# Nanobody against the Dyella split barrel protein: mutation notes

The surface covered by this binder is the end of a target helix, rich in large hydrophobic side chains, together with the loop that follows it and some neighboring strands. The target is the General stress protein FMN-binding split barrel domain-containing protein from Dyella, possibly one domain of it, and the binder is a nanobody. Every structure here, and every gain, loss or tie in binding, was computed; nothing was measured.

Target sequence: MTPHQYLEQARAIVANCELCFVLTPNDGEVNARVVQHLKVDDDLSVQFMTSRKTRKIRELTRAGSLSLTFLDEPGRSYVTLGGDAMVSDDPAVKEALWRETLRLWFPEGPHHPDVVAVTCRPRWIELWSLRRGIAPEPKGLNSIRLVQGSHGWETTVTSPPDAGEVHLLEPADVAETPSD

Starting nanobody sequence: QVQLQESGGGTVQPGGSLKLSCSAAPEIKLGPSPSGWFRQAPGQEREFVAGINNEVGSEYYADSVKGRFTISRDNAMNAVYLQMNSVKAEDTAVYYCAAPYMMSRSSFGHGRYYWGQGTQVTVSS

A model of the two together, with the target as the first chain:
């Protein structure tokens, strides 16, 4: 598959998802929560709205970045993507994303100062799909990774970590635990 | 399958009263999440009428109905009601009940909402 073909497969997987997890950096850890994405562009830029008073806004603003994960369980598929985070309170941006059903949660409407739009512009996209035959070696345990290059998206396969960076639990640290 | 069902619509004279009801299927718990009423007149977009959110302890109304309509919820009956008083010709519409599907509070969006089939309210002299 070409990078463009993989991008189209990733879009199709995301189109089957109604919710996603938003992952934000926090001092070497990752916090996650569910959001409803409002718009997905051709380049898999994703937009959602939330309150500026939430922890996710503080974390993604501090980092300038976020990641999103989309699970399509019926399709046995997932997409994870990440890149630049942009937060906007521009009335035109908020109006374009607003749905009147959101008024059940926010009766003041899209122009309330606490309501902000978030855009994730991906620098990388990972996808995996049994349904679509996208299950790279070893044994479908890797994923396909798309990375923004100077001439558009480039395909790679996730590599194993550097062997020098893996810290295995030593048998002495698990003393007296029977192994099966 | 029918997950929200509206009832109580009909014809009413200007200045009259009508009570709408919305019953939810057992898998939809109305109590912990917002729910409410929307309406749509012919050739117009669906507009918000009233909402109730137990978490914030508030009822919310569109300006056009404030003081005339009252929303309430019965958690034991798993139902939401709209009491319409002092009705006007401009209240003529199909009224829809709505409740969140995934009950997510962390985003605004294309989130799924359960909708009823609607009940017609006609205000005529």
């Amino acid at each position: 598959m070409t990078p463009h073909q993989y991008l189209e497969q990733a879009r199709a997987i995301v189109a089957n998802c109604e919710l996603c997890f938003v992952l934000t950096p926090n001092d070497g850890e990752v916090n996650a929560r569910v959001v409803q994405h409002l718009k997905v562009d051709d380049d898999l830029s994703v937009q959602f709205m939330t309150s500026r008073k939430t922890r996710k806004i503080r974390e993604l603003t501090r980092a300038g970045s976020l990641s999103l994960t989309f699970l399509d369980e019926p399709g046995r598929s997932y997409v994870t993507l990440g890149g630049d985070a942009m937060v906007s309170d521009d009335p035109a941006v908020k109006e374009a994303l607003w749905r009147e059903t959101l008024r059940l949660w926010f009766p003041e409407g899209p122009h309330h100062p606490d309501v902000v739009a978030v855009t994730c512009r991906p620098r990388w996209i990972e996808l995996w799909s049994l349904r679509r035959g996208i299950a790279p070696e070893p044994k479908g345990l890797n994923s396909i990774r798309l990375v923004q290059g100077s001439h558009g998206w480039e395909t790679t396969v996730t590599s194993p970590p550097d062997a020098g960076e893996v810290h295995l639990l030593e048998p002495a640290d698990v003393a007296e635990t029977p192994s099966d | 399958q029918v997950q929200l069902q509206e009832s109580g619509g009909g014809t009413v004279q200007p200045g009259g009263s009508l009570k709408l009801s919305c019953s939810a299927a057992p898998e939809i718990k109305l109590g912990p999440s917002p729910s409410g009423w929307f309406r749509q007149a012919p050739g117009q977009e669906r507009e918000f009428v009233a909402g109730i959110n137990n978490e914030v302890g508030s009822e919310y109304y569109a300006d056009s109905v404030k003081g005339r309509f009252t929303i309430s919820r019965d958690n034991a009956m798993n139902a939401v009601y709209l009491q319409m008083n002092s009705v006007k010709a401009e209240d003529t519409a199909v009224y829809y009940c709505a409740a969140p599907y995934m009950m997510s509070r962390s985003s605004f969006g294309h989130g799924r909402y359960y909708w009823g089939q609607g009940t017609q309210v006609t205000v005529s002299s």

Residues are numbered sequentially along each chain, not by an antibody scheme.

In the starting model, CDR3 did most of the work. Binder F108 lay among target M49, T50, L102, F106 and V115, while binder Y113 lay against T101 and L104 and hydrogen-bonded to W105 and the backbone of T101. Binder R112 formed a salt bridge with target E18. From CDR1, P34 rested on L104 and W105; from CDR2, Y60 covered P107. Framework residues F38, F48 and W115 touched the same helix.

## 1. P34F/S35Y/Y113L

These three mutations, two in CDR1 and one late in CDR3, were together predicted to weaken binding, so the starting nanobody remained the working design. P34 had rested on target L104 and W105, S35 had sat at the edge of L104, and Y113 had hydrogen-bonded to W105 and the T101 backbone. The variant's own contacts could not be modelled reliably. Leucine cannot form the tyrosine side chain's hydrogen bonds, which may have contributed, but the trial does not separate the three.

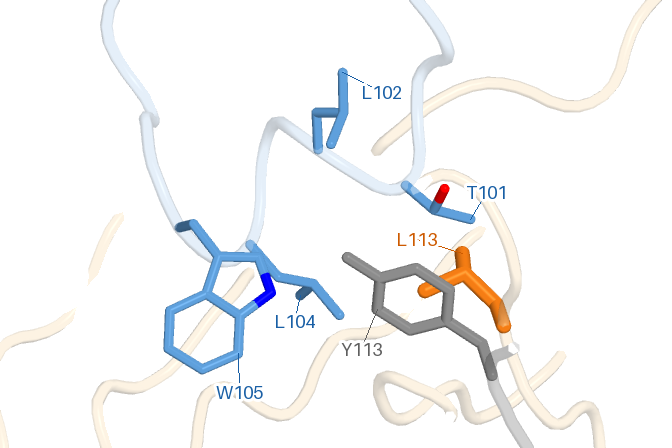
Y113L, with the variant laid onto the earlier design's pose, near target T101, L102, L104 and W105; the old side chain is gray, the new one orange and the target blue. Dashes in these pictures mark polar contacts in a single prediction; some don't hold up in repeat predictions, and the text doesn't count them.

## 2. S35Y/Y60V/S106V

Predicted affinity fell with this trio, spread over CDR1, CDR2 and CDR3, and the working design stayed as it was. Before the change, Y60 lay against target P107, while S35 and S106 made only marginal contact with L104 and T50. No dependable model of the new contacts was available. Valine is smaller than tyrosine and has no aromatic ring, so poorer cover of P107 is a possible reason, though the blame cannot be assigned to one mutation.

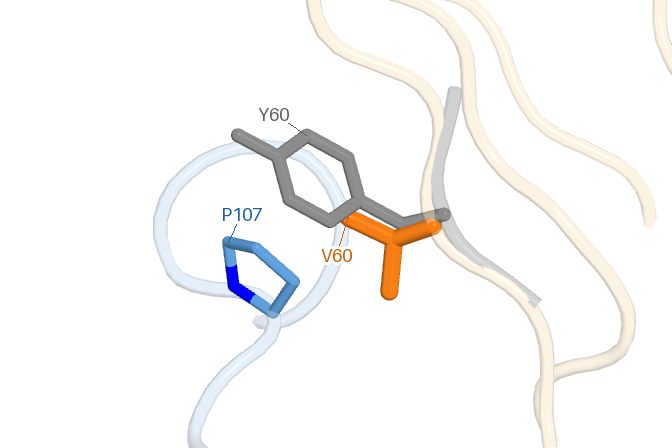
Y60V beside target P107, with the variant laid onto the earlier design's pose.

## 3. P34G

This single CDR1 mutation was predicted to destabilize the complex, and it was not kept. The proline had been in contact with target L104 and W105. Glycine has no side chain to replace that hydrophobic contact, which probably explains the loss, although the variant's placement was too uncertain to check.

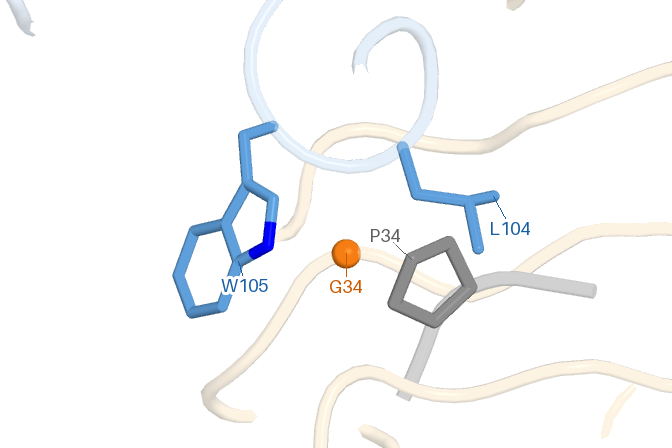
P34G near target L104 and W105.

## 4. Y60K/F108W/Y113F

With one mutation in CDR2 and two in CDR3, predicted affinity was lower than for the working design, which was retained. Y60 had covered target P107, F108 had filled the space among M49, T50, L102, F106 and V115, and Y113 had hydrogen-bonded to W105 and the T101 backbone. The new contacts were not resolved with any certainty. Phenylalanine lacks tyrosine's hydroxyl and so its hydrogen bonds, one plausible cost among three changes that cannot be told apart.

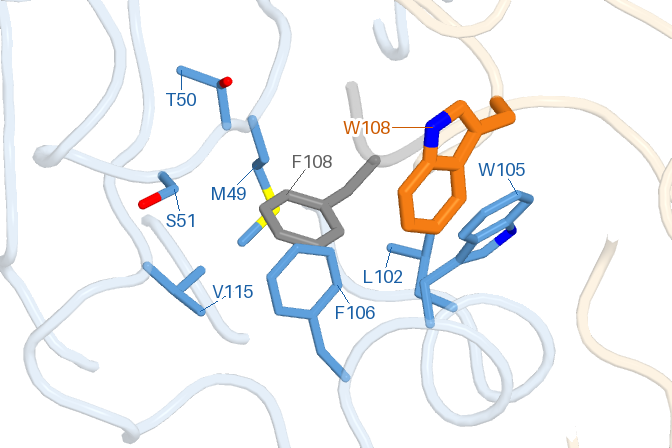
F108W among target M49, T50, S51, L102, W105, F106 and V115, with the variant laid onto the earlier design's pose.

## 5. H110G

Replacing this CDR3 histidine with glycine was predicted to strengthen binding, and the variant became the working design. H110 had made only slight contact with target Q36; G110 came lightly against V35, Q36 and W105. Those small differences do not fully explain the gain. Removing a bulky ring may have let the loop sit more comfortably.

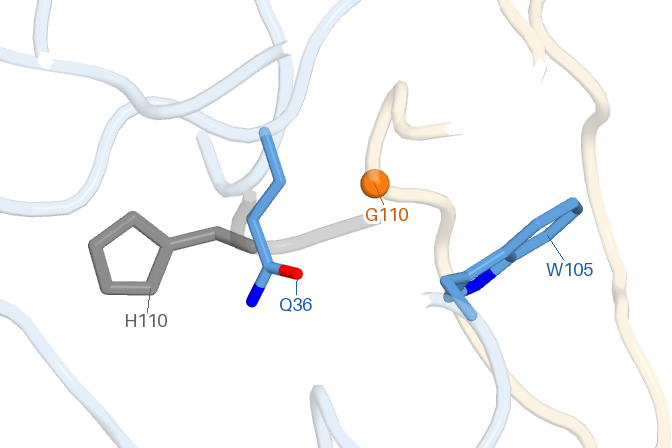
H110G near target Q36 and W105, with the old binder laid onto the new pose.

## 6. R112S

Near the end of CDR3, this mutation left predicted affinity about where it was, and the working design kept its arginine. R112 had paired with target E18 in a salt bridge and rested on L19. S112 gave up both but hydrogen-bonded to E18. That remaining polar link may have been enough to offset the lost charge pair.

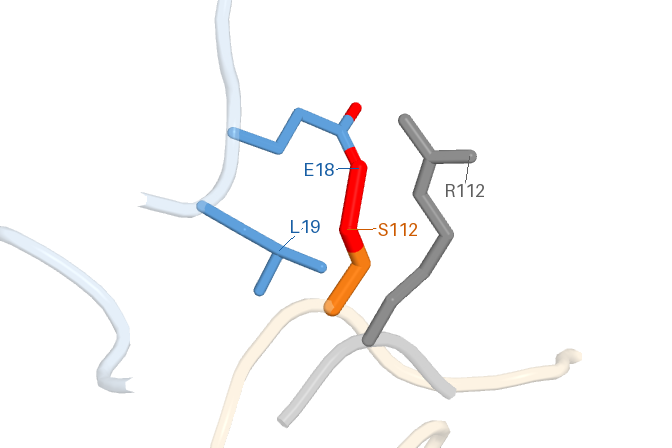
R112S near target E18 and L19.

## 7. Y60R

In CDR2, arginine in place of tyrosine was predicted to weaken binding, so Y60 stayed. The new side chain still lay against target P107 and even gained a salt bridge with E108, but binder M103 lost its contact with W105. The added charge pair evidently did not pay for the change; losing the aromatic ring beside P107 may be part of the reason.

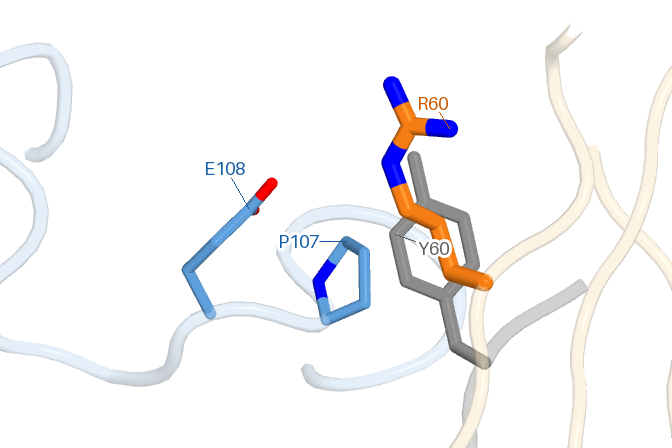
Y60R near target P107 and E108.

## 8. P34S

Predicted affinity decreased when the same CDR1 proline became serine, and the mutation was dropped. S34 kept contact with target L104 and added a hydrogen bond to that residue's backbone, but no longer reached W105. A small polar side chain is probably a poor substitute for proline's hydrophobic surface here.

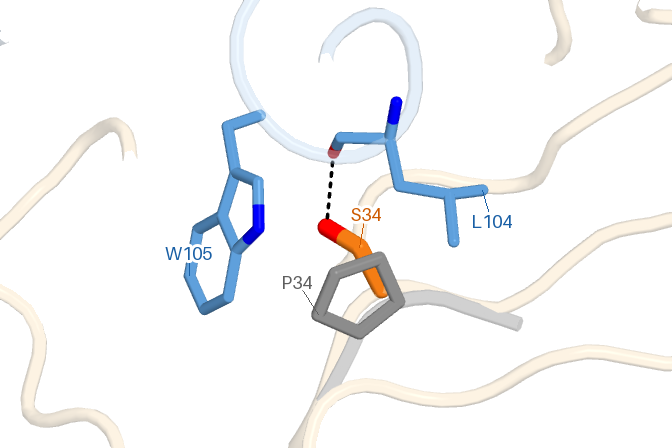
P34S near target L104 and W105.

## 9. A98R

A98 sits at the start of CDR3, and changing it to arginine was predicted to destabilize the complex; the working design was unchanged. The alanine had only grazed target L104, whereas R98 lay fully against it. The binder moved as a result: P100 and M103 lost W105 and F108 lost S51, while S33 gained W105 and F108 gained V34. A long charged side chain probably suits the space beside a leucine badly.

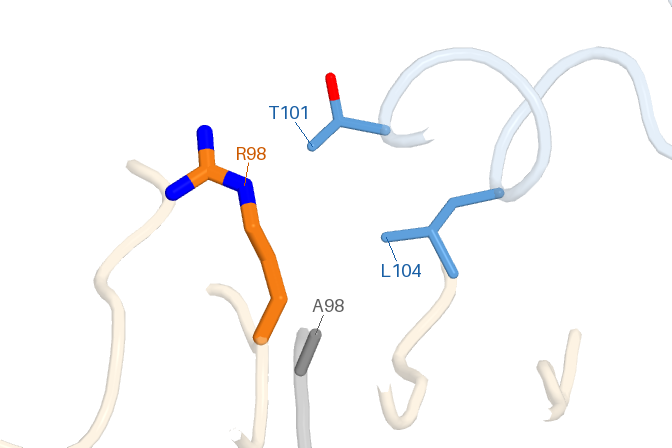
A98R near target T101 and L104.

## 10. G51Q/G109T/R112W

This combination of one CDR2 and two CDR3 mutations was predicted to weaken binding severely, and none of it was carried forward. G51 had lightly met target L104, G109 had lightly met W105 and F106, and R112 had held its salt bridge with E18. The variant could not be placed with confidence. All three replacements are bulkier than, or chemically unlike, what they replaced; crowding at the former glycines is one possibility, but the trial isolates no culprit.

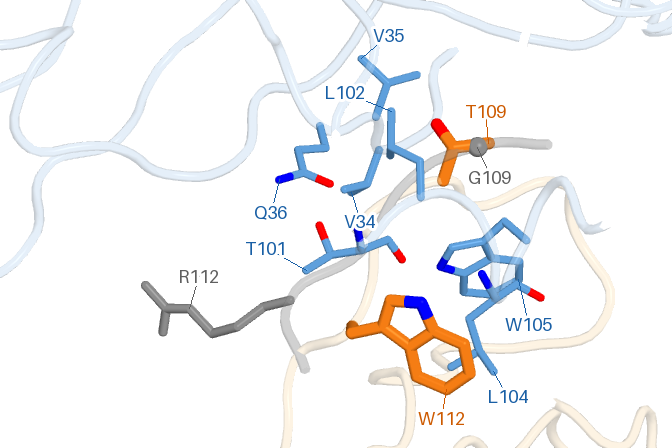
G109T and R112W near target V34, V35, Q36, T101, L102, L104 and W105, with the variant laid onto the earlier design's pose.

## 11. G36A

For this small CDR1 change, predicted affinity barely moved, and the working design kept glycine. Both residues made only light contact with target L104. The binder did resettle: Y60 gained E108 and P100 gained L104, while M103 lost W105 and F108 lost S51 and F106. These gains and losses may roughly have cancelled.

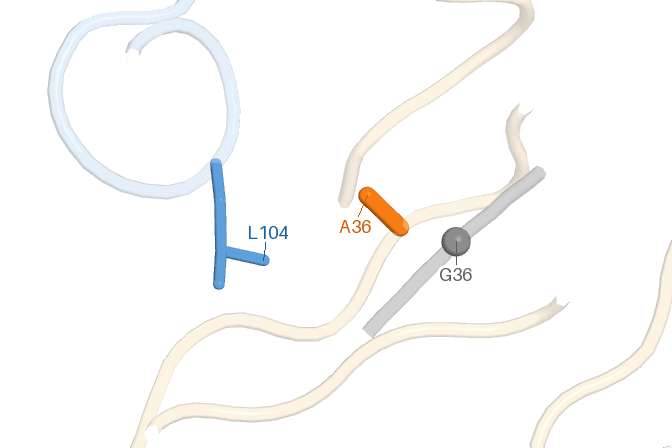
G36A near target L104.

## 12. S106D

Putting an aspartate at this CDR3 position was predicted to stabilize the complex, and D106 entered the working design. The serine had made a single hydrogen bond to target K56. The aspartate formed salt bridges with R33 and R55, and its side chain hydrogen-bonded to the backbones of R55 and K56, while its own backbone hydrogen-bonded to K56. A negative charge among basic residues is the likely source of the gain.

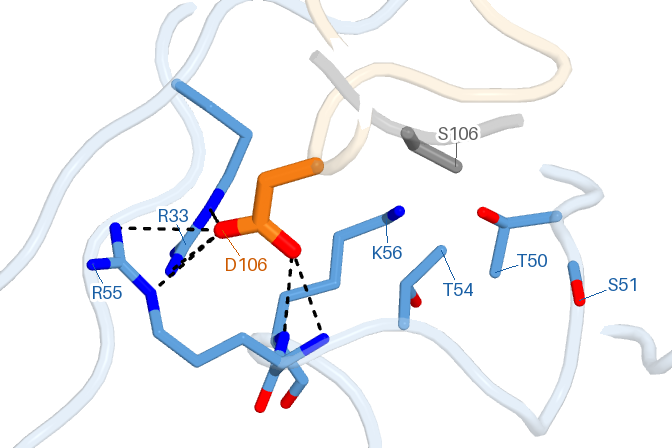
S106D among target R33, T50, S51, T54, R55 and K56.

## 13. P34A/P100L/F108A

Predicted affinity rose with these three mutations, one in CDR1 and two in CDR3, and together they formed the new working design. A34 kept only a light touch on target L104, but L100 covered both L104 and W105, where P100 had met W105 alone. A108 retained its backbone hydrogen bond to T50 and its contact with W105, losing F106. Elsewhere, V56 reached P107 and Y60 hydrogen-bonded to the R103 backbone, while Y113 lost W105. Leucine's larger hydrophobic surface may have helped, but the gain belongs to the set.

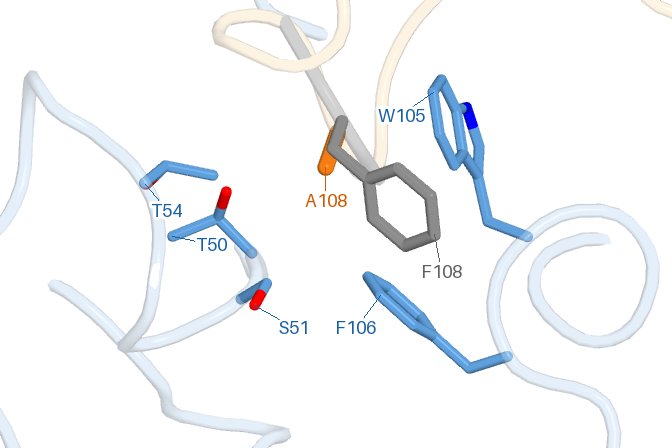
F108A near target T50, S51, T54, W105 and F106.

## 14. S33F

Phenylalanine at this CDR1 position had no clear effect on predicted affinity, and S33 was retained. Neither side chain had a lasting contact with the target. That fits the result: a larger aromatic group can add little where it meets nothing.

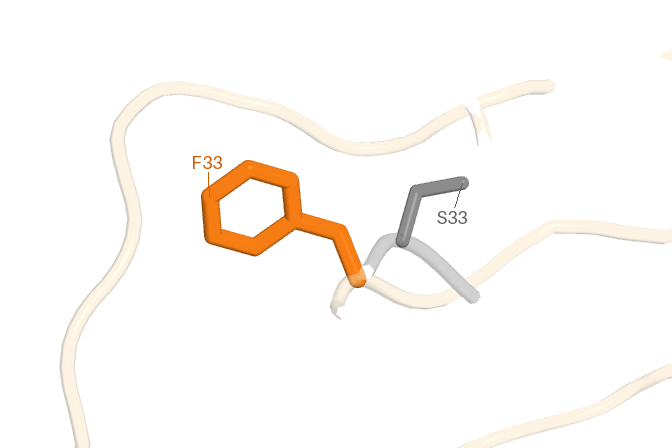
S33F, with no target residue close enough to be drawn.

## 15. G109F

Within CDR3, this mutation was predicted to weaken binding, and G109 stayed. F109 gained much contact, lying against target M49, T50, W105, F106 and V115, with a backbone-to-backbone hydrogen bond to Q36. A34 also gained L104. In exchange, the CDR2 side lost N53's hydrogen bond to the L104 backbone, V56's contact with P107 and Y60's hydrogen bond to the R103 backbone. The large ring may have cost more in displaced neighbors than it earned.

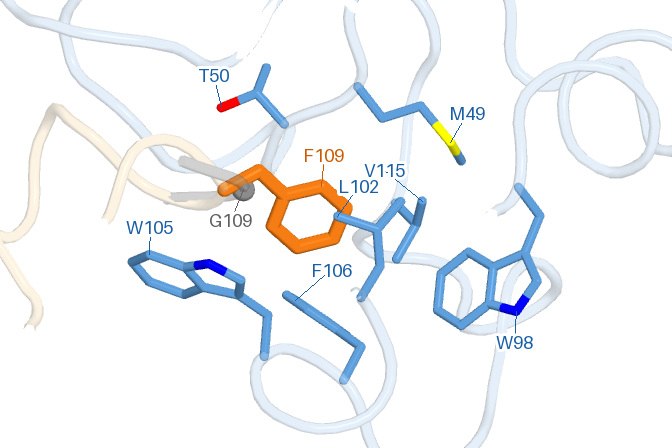
G109F among target M49, T50, W98, L102, W105, F106 and V115.

## The final design

The best design was the one from trial 13, carrying P34A, P100L, S106D, F108A and H110G. Its predicted affinity was far higher than that of the starting nanobody.

Final nanobody sequence: QVQLQESGGGTVQPGGSLKLSCSAAPEIKLGPSASGWFRQAPGQEREFVAGINNEVGSEYYADSVKGRFTISRDNAMNAVYLQMNSVKAEDTAVYYCAALYMMSRDSAGGGRYYWGQGTQVTVSS

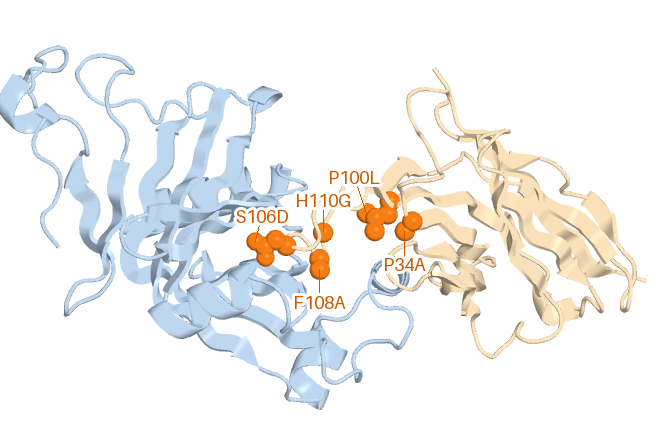
The whole final complex, with the target pale blue, the binder pale orange and the side chains that differ from the start shown as orange spheres.

## What this target wants from a binder

The predictions favor an acidic side chain at binder position 106, where aspartate meets target R33, R55 and K56; this is the clearest lesson, because it was tested alone. They also favor hydrophobic cover over L104 and W105. Leucine at 100 supplied it in the final model, though its value was never separated from P34A and F108A. Position 34 is subtler: glycine and serine each lost to proline when tested alone, while alanine was accepted only alongside the other two changes.

Tyrosine is favored at 60, beside P107 and the R103 and L104 backbones: arginine did worse alone, and valine and lysine appeared only in losing combinations. Tyrosine at 113 also looks worth keeping for its hydrogen bond to the T101 backbone, but its replacements were never tested alone. At 112, arginine can pair with E18, yet serine was predicted to do about as well.

Bulk is best avoided at 109, where phenylalanine lost despite its many contacts, and glycine was favored over histidine at 110. A long charged side chain at 98, facing L104, was also unfavorable. More contact did not by itself mean better predicted binding; what a mutation displaced mattered too.